Edits to a minibinder against an MmcQ-like protein

The starting design is an 84-residue minibinder that rests its first helix against an MmcQ-like protein from the Bacteroidota/Chlorobiota group. Both the structures and the outcomes described here are computational predictions, and none has been measured.

Target sequence: MTLEDLRRFALSLPDTSEDMPFGPDILALRLHGKIFMLINLDVMPLRINLKCNPTRAVELRALYPQVTPGWHMNKKHWNSVTELELLPRGLVRSLICHSYNCVLSSLPMKERKSLYPVEESYTGGKSW

Starting design: MRSPRERQYILRLMISIGFRQFRDRFPEARSAEEFWERLRRSEAYRERFVRAFNEHFKDAGYRADLSSAGPDGELDFKVRKVRQ

Predicted complex (target, then binder):
Amino acid sequence: MTLEDLRRFALSLPDTSEDMPFGPDILALRLHGKIFMLINLDVMPLRINLKCNPTRAVELRALYPQVTPGWHMNKKHWNSVTELELLPRGLVRSLICHSYNCVLSSLPMKERKSLYPVEESYTGGKSW
Amino acid sequence: MRSPRERQYILRLMISIGFRQFRDRFPEARSAEEFWERLRRSEAYRERFVRAFNEHFKDAGYRADLSSAGPDGELDFKVRKVRQ
């Protein structure tokens, strides 16, 4: 996935927005003000940070060298992902959806009442 | 390593987000497209945007320069991290 692909996919999810809260080299994707993806614009290959269920995060890190504890984030709940072309097809999109759903579940009930979890389908992985 | 197409995509993205974040400082530009055109046409407007950008990201350690004098007349936006 390219930067354009990542950005377009993330913004296609309901009620999402983008900004640059940490500097012009980091793009933040948000759901109701809460970040669900960071994209580092200043490195090649691309690096992204995604929120993840803690048990799933540990399993992903064990399976894929491209998945490491979240850089500058809570490492229990965040992964850093790089070398996206070396990951199984569809996994990156599934992880983006998973991060969105993690953030959605953390919203106050008032804010999330009109939103539903998005599909996280990935044929080679677990459903969470 | 980045292609010219990817560099241009990032440049337009940074300017578009900058316009949205600094809107109160540029009330005469009514759309991102008008903002882009004013930047292309006016050195004073580019200097104004760069000043706003550098003030906003000063504590994060970034500085920017913006010029239009390429062979195509395209904007050239350069951002660097300054050691703190």

Binder helix 1 runs from the target's helical L3, E4 and R7 to its strand residues E18 and D19. The target loop from M20 to D25 meets this helix along with binder F53 and F57 in helix 3 and binder Y62 and V79 in the strands. Binder R2 reaches another target loop, at L41, V43 and M44. Each variant is compared with the baseline, the best design so far, and edited positions always belong to the binder.

(1) With R to K at position 2 and M to R at position 14, the variant ranks far better and becomes the baseline. In the binder's opening loop, K2 keeps the arginine's hydrogen bonds to the backbone of target L41 and V43 and its packing on M44. In helix 1, R14 preserves the methionine's packing on target M20 and P24 while adding a hydrogen bond to the P24 backbone and a salt bridge with D25. These new bonds are a plausible source of the gain, although neither edit is tested alone.

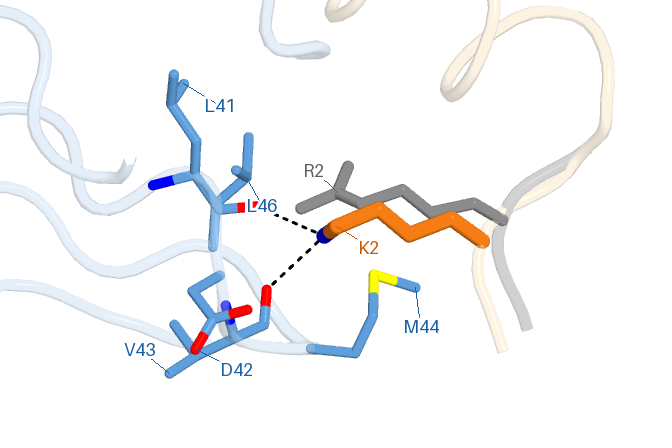
R to K at position 2 near target L41, V43 and M44, with the old side chain gray, the new one orange and target residues blue. In every panel, a dashed line is a polar contact in that particular model; the text goes by what most predictions agree on, which may be fewer bonds.

(2) I to L at position 17 and F to M at position 57 have a strongly negative predicted effect. L17, in helix 1, still meets target E18 and M20 but loses D19, while M57 keeps target G23 and loses P24. Binder Q21 also gives up its hydrogen bond to the target M20 backbone. Both edits stay hydrophobic, which suggests that shape matters here.

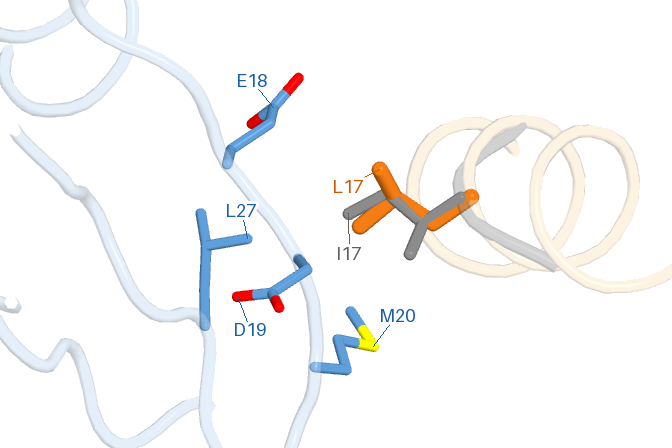
I to L at position 17, with target E18, D19, M20 and L27.

(3) The pairing of R to Q at position 20 with F to S at position 53 ranks about the same as the baseline. Neither new residue holds a steady contact, so the salt bridge to target E18 and the packing on target P24 disappear, as does the hydrogen bond from binder Y62 to target D25. Removing the arginine's positive charge from beside target R7 may offset these losses, or they may matter little.

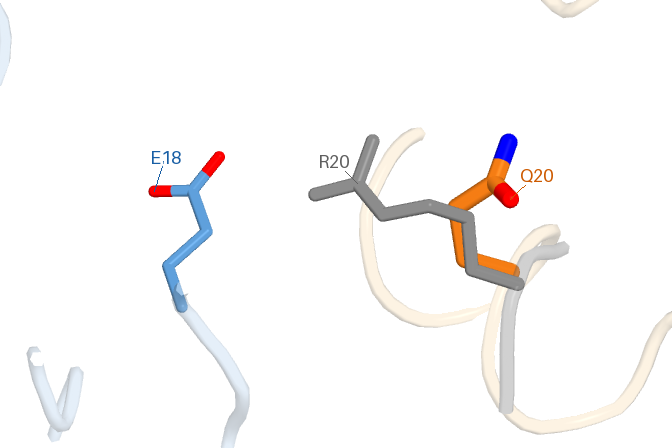
R to Q at position 20, with target E18.

(4) F to K at position 57 and V to Y at position 79 leave the ranking essentially unchanged. K57 trades target G23 and P24 for F22, and the larger Y79 covers target D25 as well as P24. Binder Q21 and F53 gain packing on target M20, and binder F77 on target P24, but binder R14 and Y62 lose their bonds to D25. New packing appears to balance lost polar interactions.

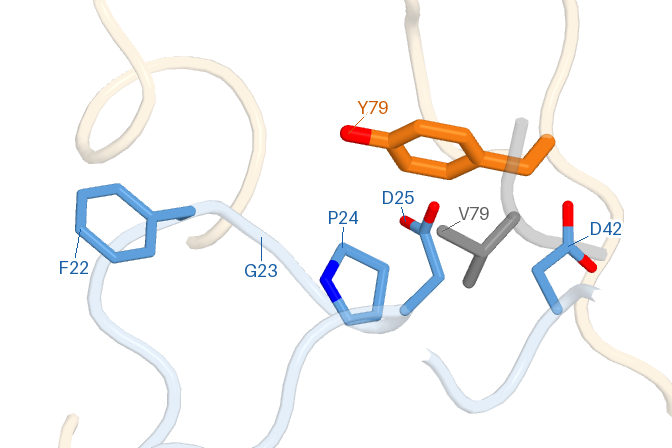
V to Y at position 79 near target P24 and D25, with the old binder laid onto the new pose.

(5) The variant carrying R to E at position 14 and F to H at position 57 ranks far worse. H57 retains the phenylalanine's contacts with target G23 and P24. E14 keeps only the packing on target M20 and places a negative charge beside target D25, where a salt bridge had been. Repulsion is a likely contributor, though the more polar ring at 57 may also carry a cost.

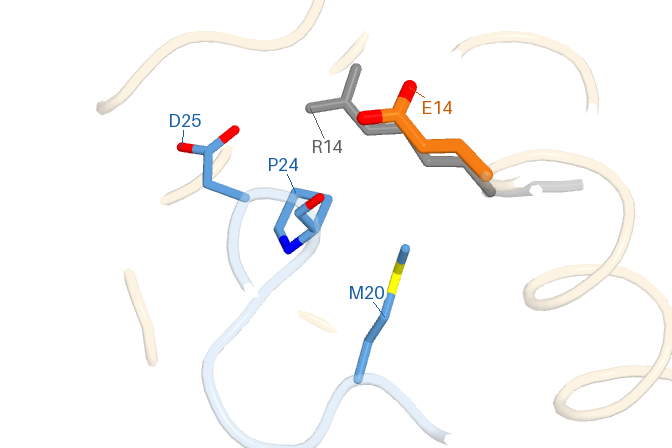
R to E at position 14, with target M20, P24 and D25.

(6) For I to M at position 10 with Y to W at position 62, the predicted effect is negative. M10 packs on target L41 instead of L3. W62 stays on target P24 and D25 but loses G23 and, lacking the hydroxyl, the hydrogen bond to D25. Binder R14 switches its salt bridge from target D25 to D42, binder K2 loses its bond to target V43, and binder Y9 no longer packs on target R7. The disturbance is too widespread to assign to either edit.

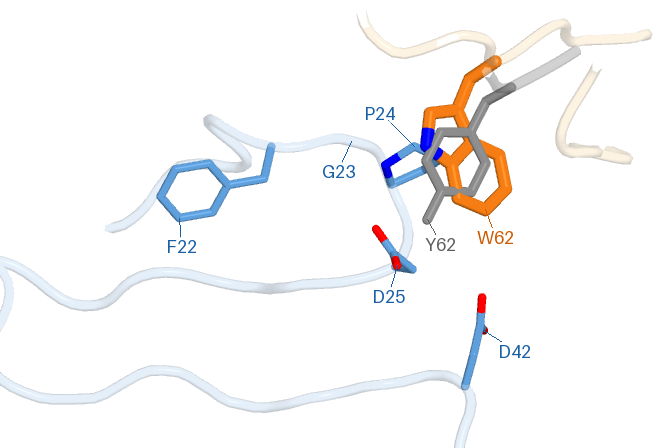
Y to W at position 62, with target G23, P24, D25 and D42.

(7) R to K at position 20, made alone, has a neutral predicted effect, and the baseline stands. Lysine keeps the salt bridge with target E18 and no longer sits close to target R7. Together with variant 3, this suggests a tolerant position.

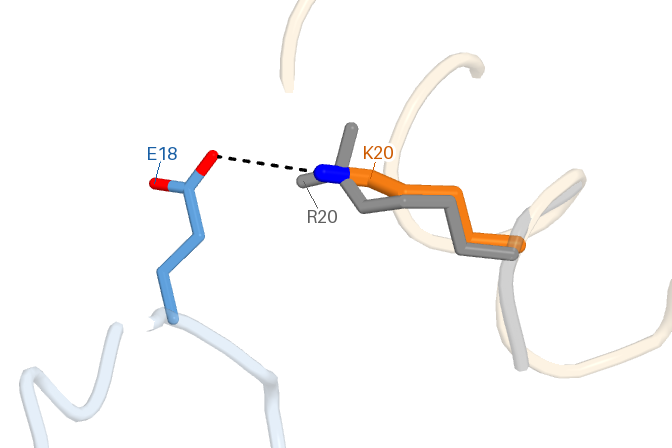
R to K at position 20, with target E18.

(8) E to P at position 6 ranks worse. The glutamate only grazes target M44, and the proline has no lasting contact. Binder I10 gains packing on target L41, but binder K2 loses its hydrogen bonds to the backbone of target L41 and V43. Proline restricts the backbone and may reshape the start of helix 1 enough to displace K2.

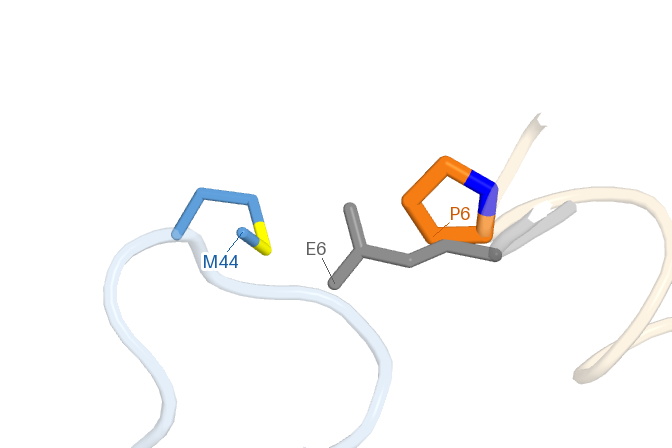
E to P at position 6, with target M44.

(9) Combining R to Q at position 14 with V to E at position 79 gives a large negative predicted effect. Q14 keeps the packing on target M20 and P24 and the backbone hydrogen bond, but a neutral amide cannot form the salt bridge with D25. E79 loses the valine's contact with target P24, and binder Y9 stops packing on target R7. Losing a positive charge and adding a negative one may both be unfavorable around this acidic loop.

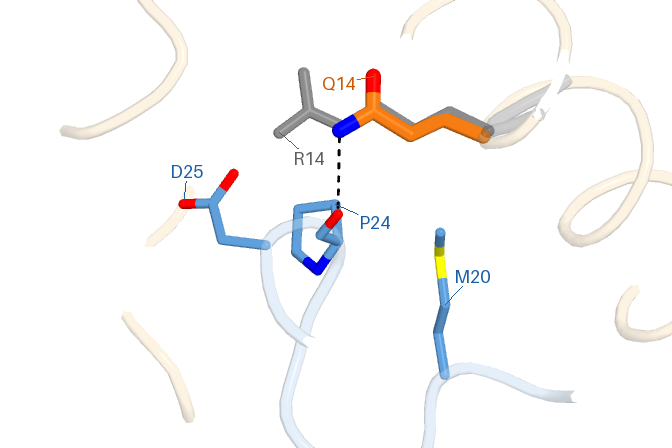
R to Q at position 14, with target M20, P24 and D25.

(10) On its own, F to I at position 57 ranks worse. Isoleucine reaches target G23 but not P24. Binder Y62 also loses its packing on both residues and its hydrogen bond to target D25, while binder V79 gains contact with D25. The phenyl ring probably helps seat the loop against Y62, although variant 4 shows that it can be replaced when position 79 changes too.

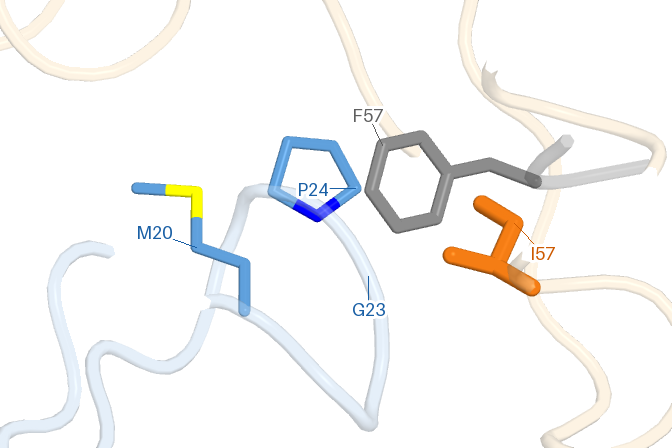
F to I at position 57, with target M20, G23 and P24.

(11) L to R at position 13 and G to E at position 73 produce a variant that ranks far worse. In the baseline, L13 packs on target R7, M20 and L27. R13 keeps only R7 and brings a like charge to it, an apparently poor exchange for hydrophobic packing, even though binder R20 is no longer near R7. Position 73 has no steady target contact either way, but replacing a loop glycine could affect the fold.

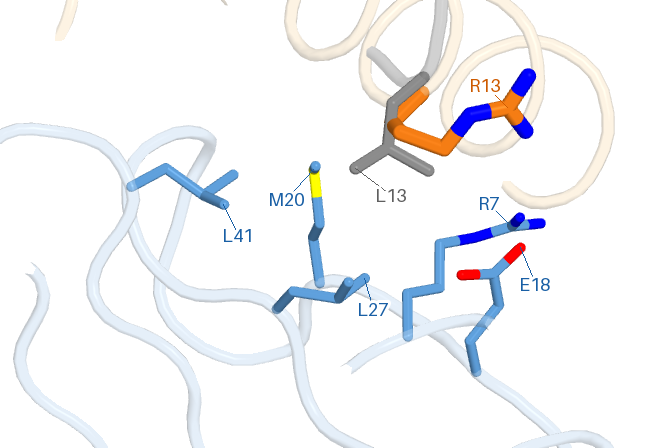
L to R at position 13, with target R7, M20 and L27.

(12) The predicted effect of R to K at position 5 with I to W at position 10 is strongly negative. K5 does not maintain the arginine's salt bridge with target E4. W10 keeps target L3 and extends to D25 and L41, yet binder K2 loses its bond to the target V43 backbone. That bond is also lost with methionine at 10 in variant 6, so longer side chains here may crowd the interface.

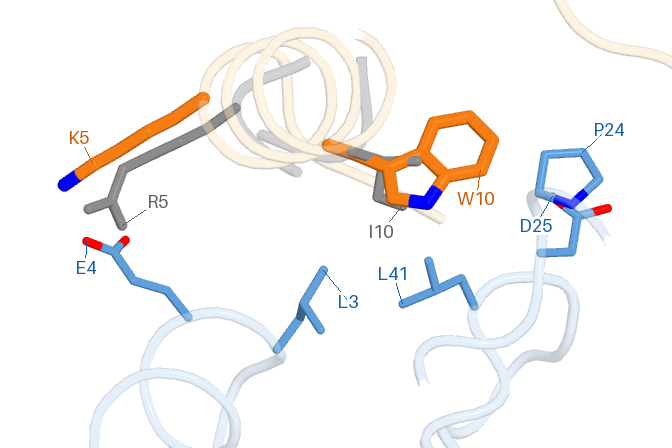
I to W at position 10 and R to K at position 5, with target L3, E4, D25 and L41.

(13) With Y to L at position 9, the design ranks worse. Leucine still packs on target L3 and E4 but loses both the packing and the hydrogen bond that tyrosine makes with target R7. Binder R20 no longer lies near R7, which does not compensate. The tyrosine's reach and hydroxyl seem to suit this partly charged surface.

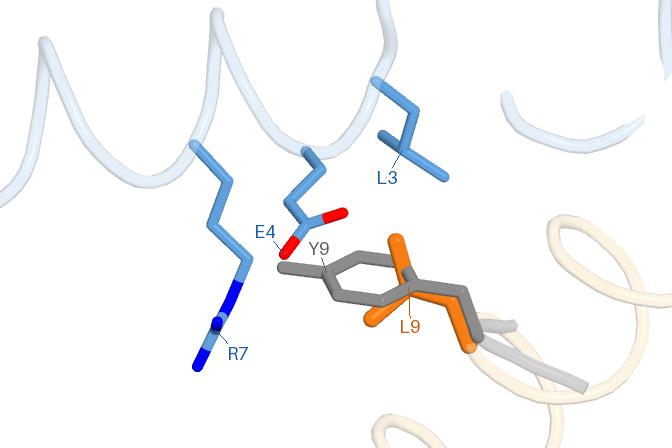
Y to L at position 9, with target L3, E4 and R7.

(14) S to D at position 16 ranks better and is carried forward. Neither residue makes steady contact with the target from this helix 1 position, and the only change is new packing of binder F57 on target M20. The contacts offer no clear explanation for the gain.

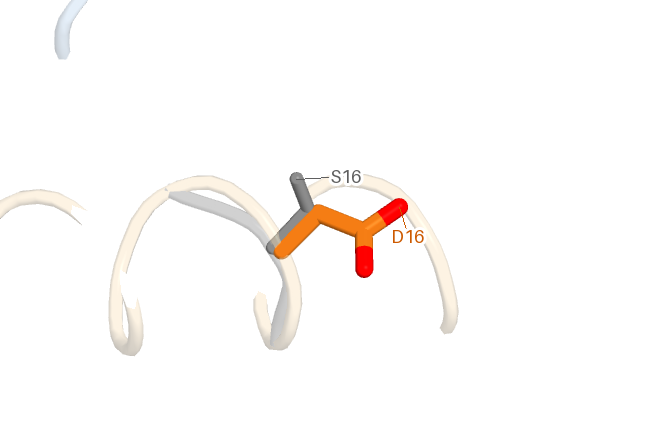
S to D at position 16, with no target residue close enough to be drawn.

(15) R to G at position 14 together with F to N at position 53 ranks far worse. Glycine merely brushes target M20, giving up the arginine's packing and its bonds to P24 and D25. N53 loses target P24, and binder L13 loses target M20. Since serine at 53 is tolerated in variant 3, the loss of R14 is the likelier cause, perhaps compounded by glycine's tendency to destabilize helices.

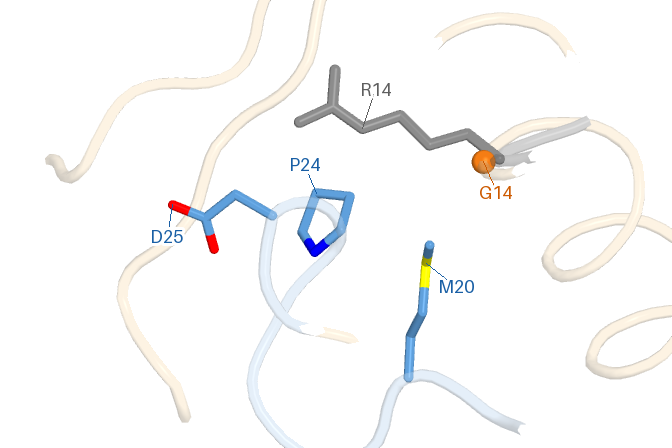
R to G at position 14, with target M20, P24 and D25.

(16) A single edit, F to V at position 53, has a negative predicted effect. Valine falls short of target P24, and binder Y62 loses its packing and hydrogen bond with target D25, although binder F57 gains target F22. Variant 3 loses the P24 contact and the same hydrogen bond with no net penalty, so the cost may depend on the accompanying residues or on valine's poor fit in a helix.

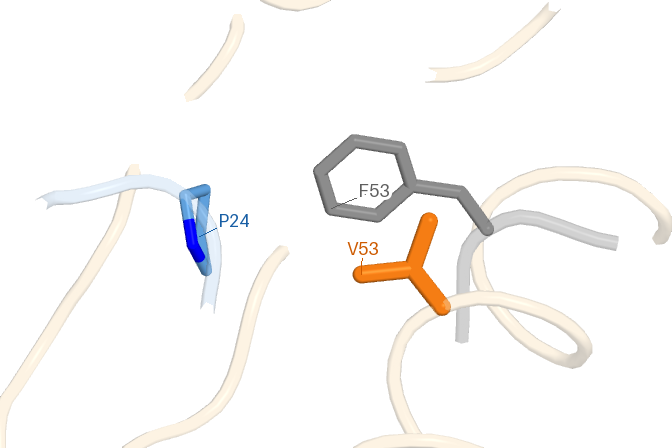
F to V at position 53, with target P24.

(17) With Q to I at position 21 and A to K at position 60, the variant ranks better, and both edits are kept. I21 has no steady contact, forfeiting the glutamine's hydrogen bond to the target M20 backbone, and binder L13 also loses M20. In helix 3, K60 packs against target F22 and G23, which alanine scarcely reaches. Its long aliphatic stem may outweigh the losses, but the two edits are not separated.

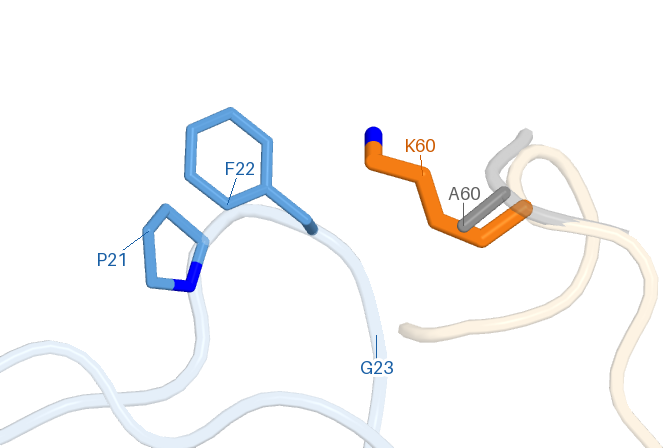
A to K at position 60, with target P21, F22 and G23.

Variant 17 is the best design overall. It ranks far better than the start, has a confidently predicted interface, and differs from the start at binder K2, R14, D16, I21 and K60.

Final design: MKSPRERQYILRLRIDIGFRIFRDRFPEARSAEEFWERLRRSEAYRERFVRAFNEHFKDKGYRADLSSAGPDGELDFKVRKVRQ

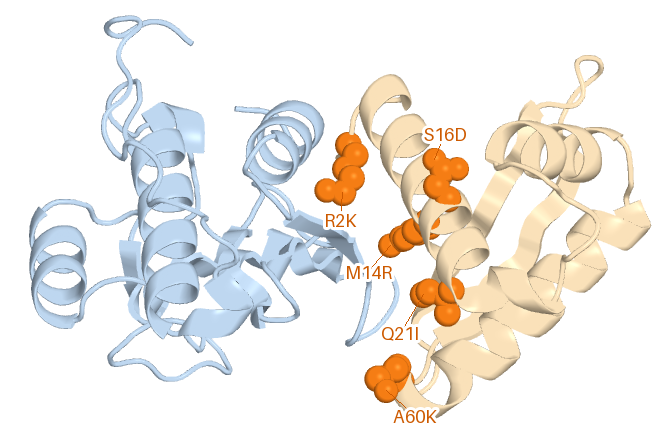
The final complex, with the target pale blue, the binder pale orange and side chains that differ from the start shown as orange spheres.

The predictions favor a binder that encloses the target loop from M20 to D25. On the binder, this means a long, positive side chain at 14 that packs on target M20 and P24 and pairs with D25. Around it sit phenylalanines at 53 and 57, a tyrosine at 62 bonded to target D25, and an uncharged residue at 79. Lysine at 60, which extends the packing to target F22, is favored in combination with isoleucine at 21, and aspartate at 16 is favored without a direct contact.

Along binder helix 1, the predictions support tyrosine at 9 against target R7, compact hydrophobic residues at 10, 13 and 17, and arginine at 5 opposite target E4. Binder position 2 should be a basic residue within reach of the target L41 and V43 backbone, while position 20 is tolerant. The edits to avoid are proline at 6, leucine at 9, isoleucine at 57 and valine at 53. On the weaker evidence of paired edits, the predictions also disfavor an acidic or neutral residue at 14, an acid at 79, a positive charge at 13 and extra bulk at 10.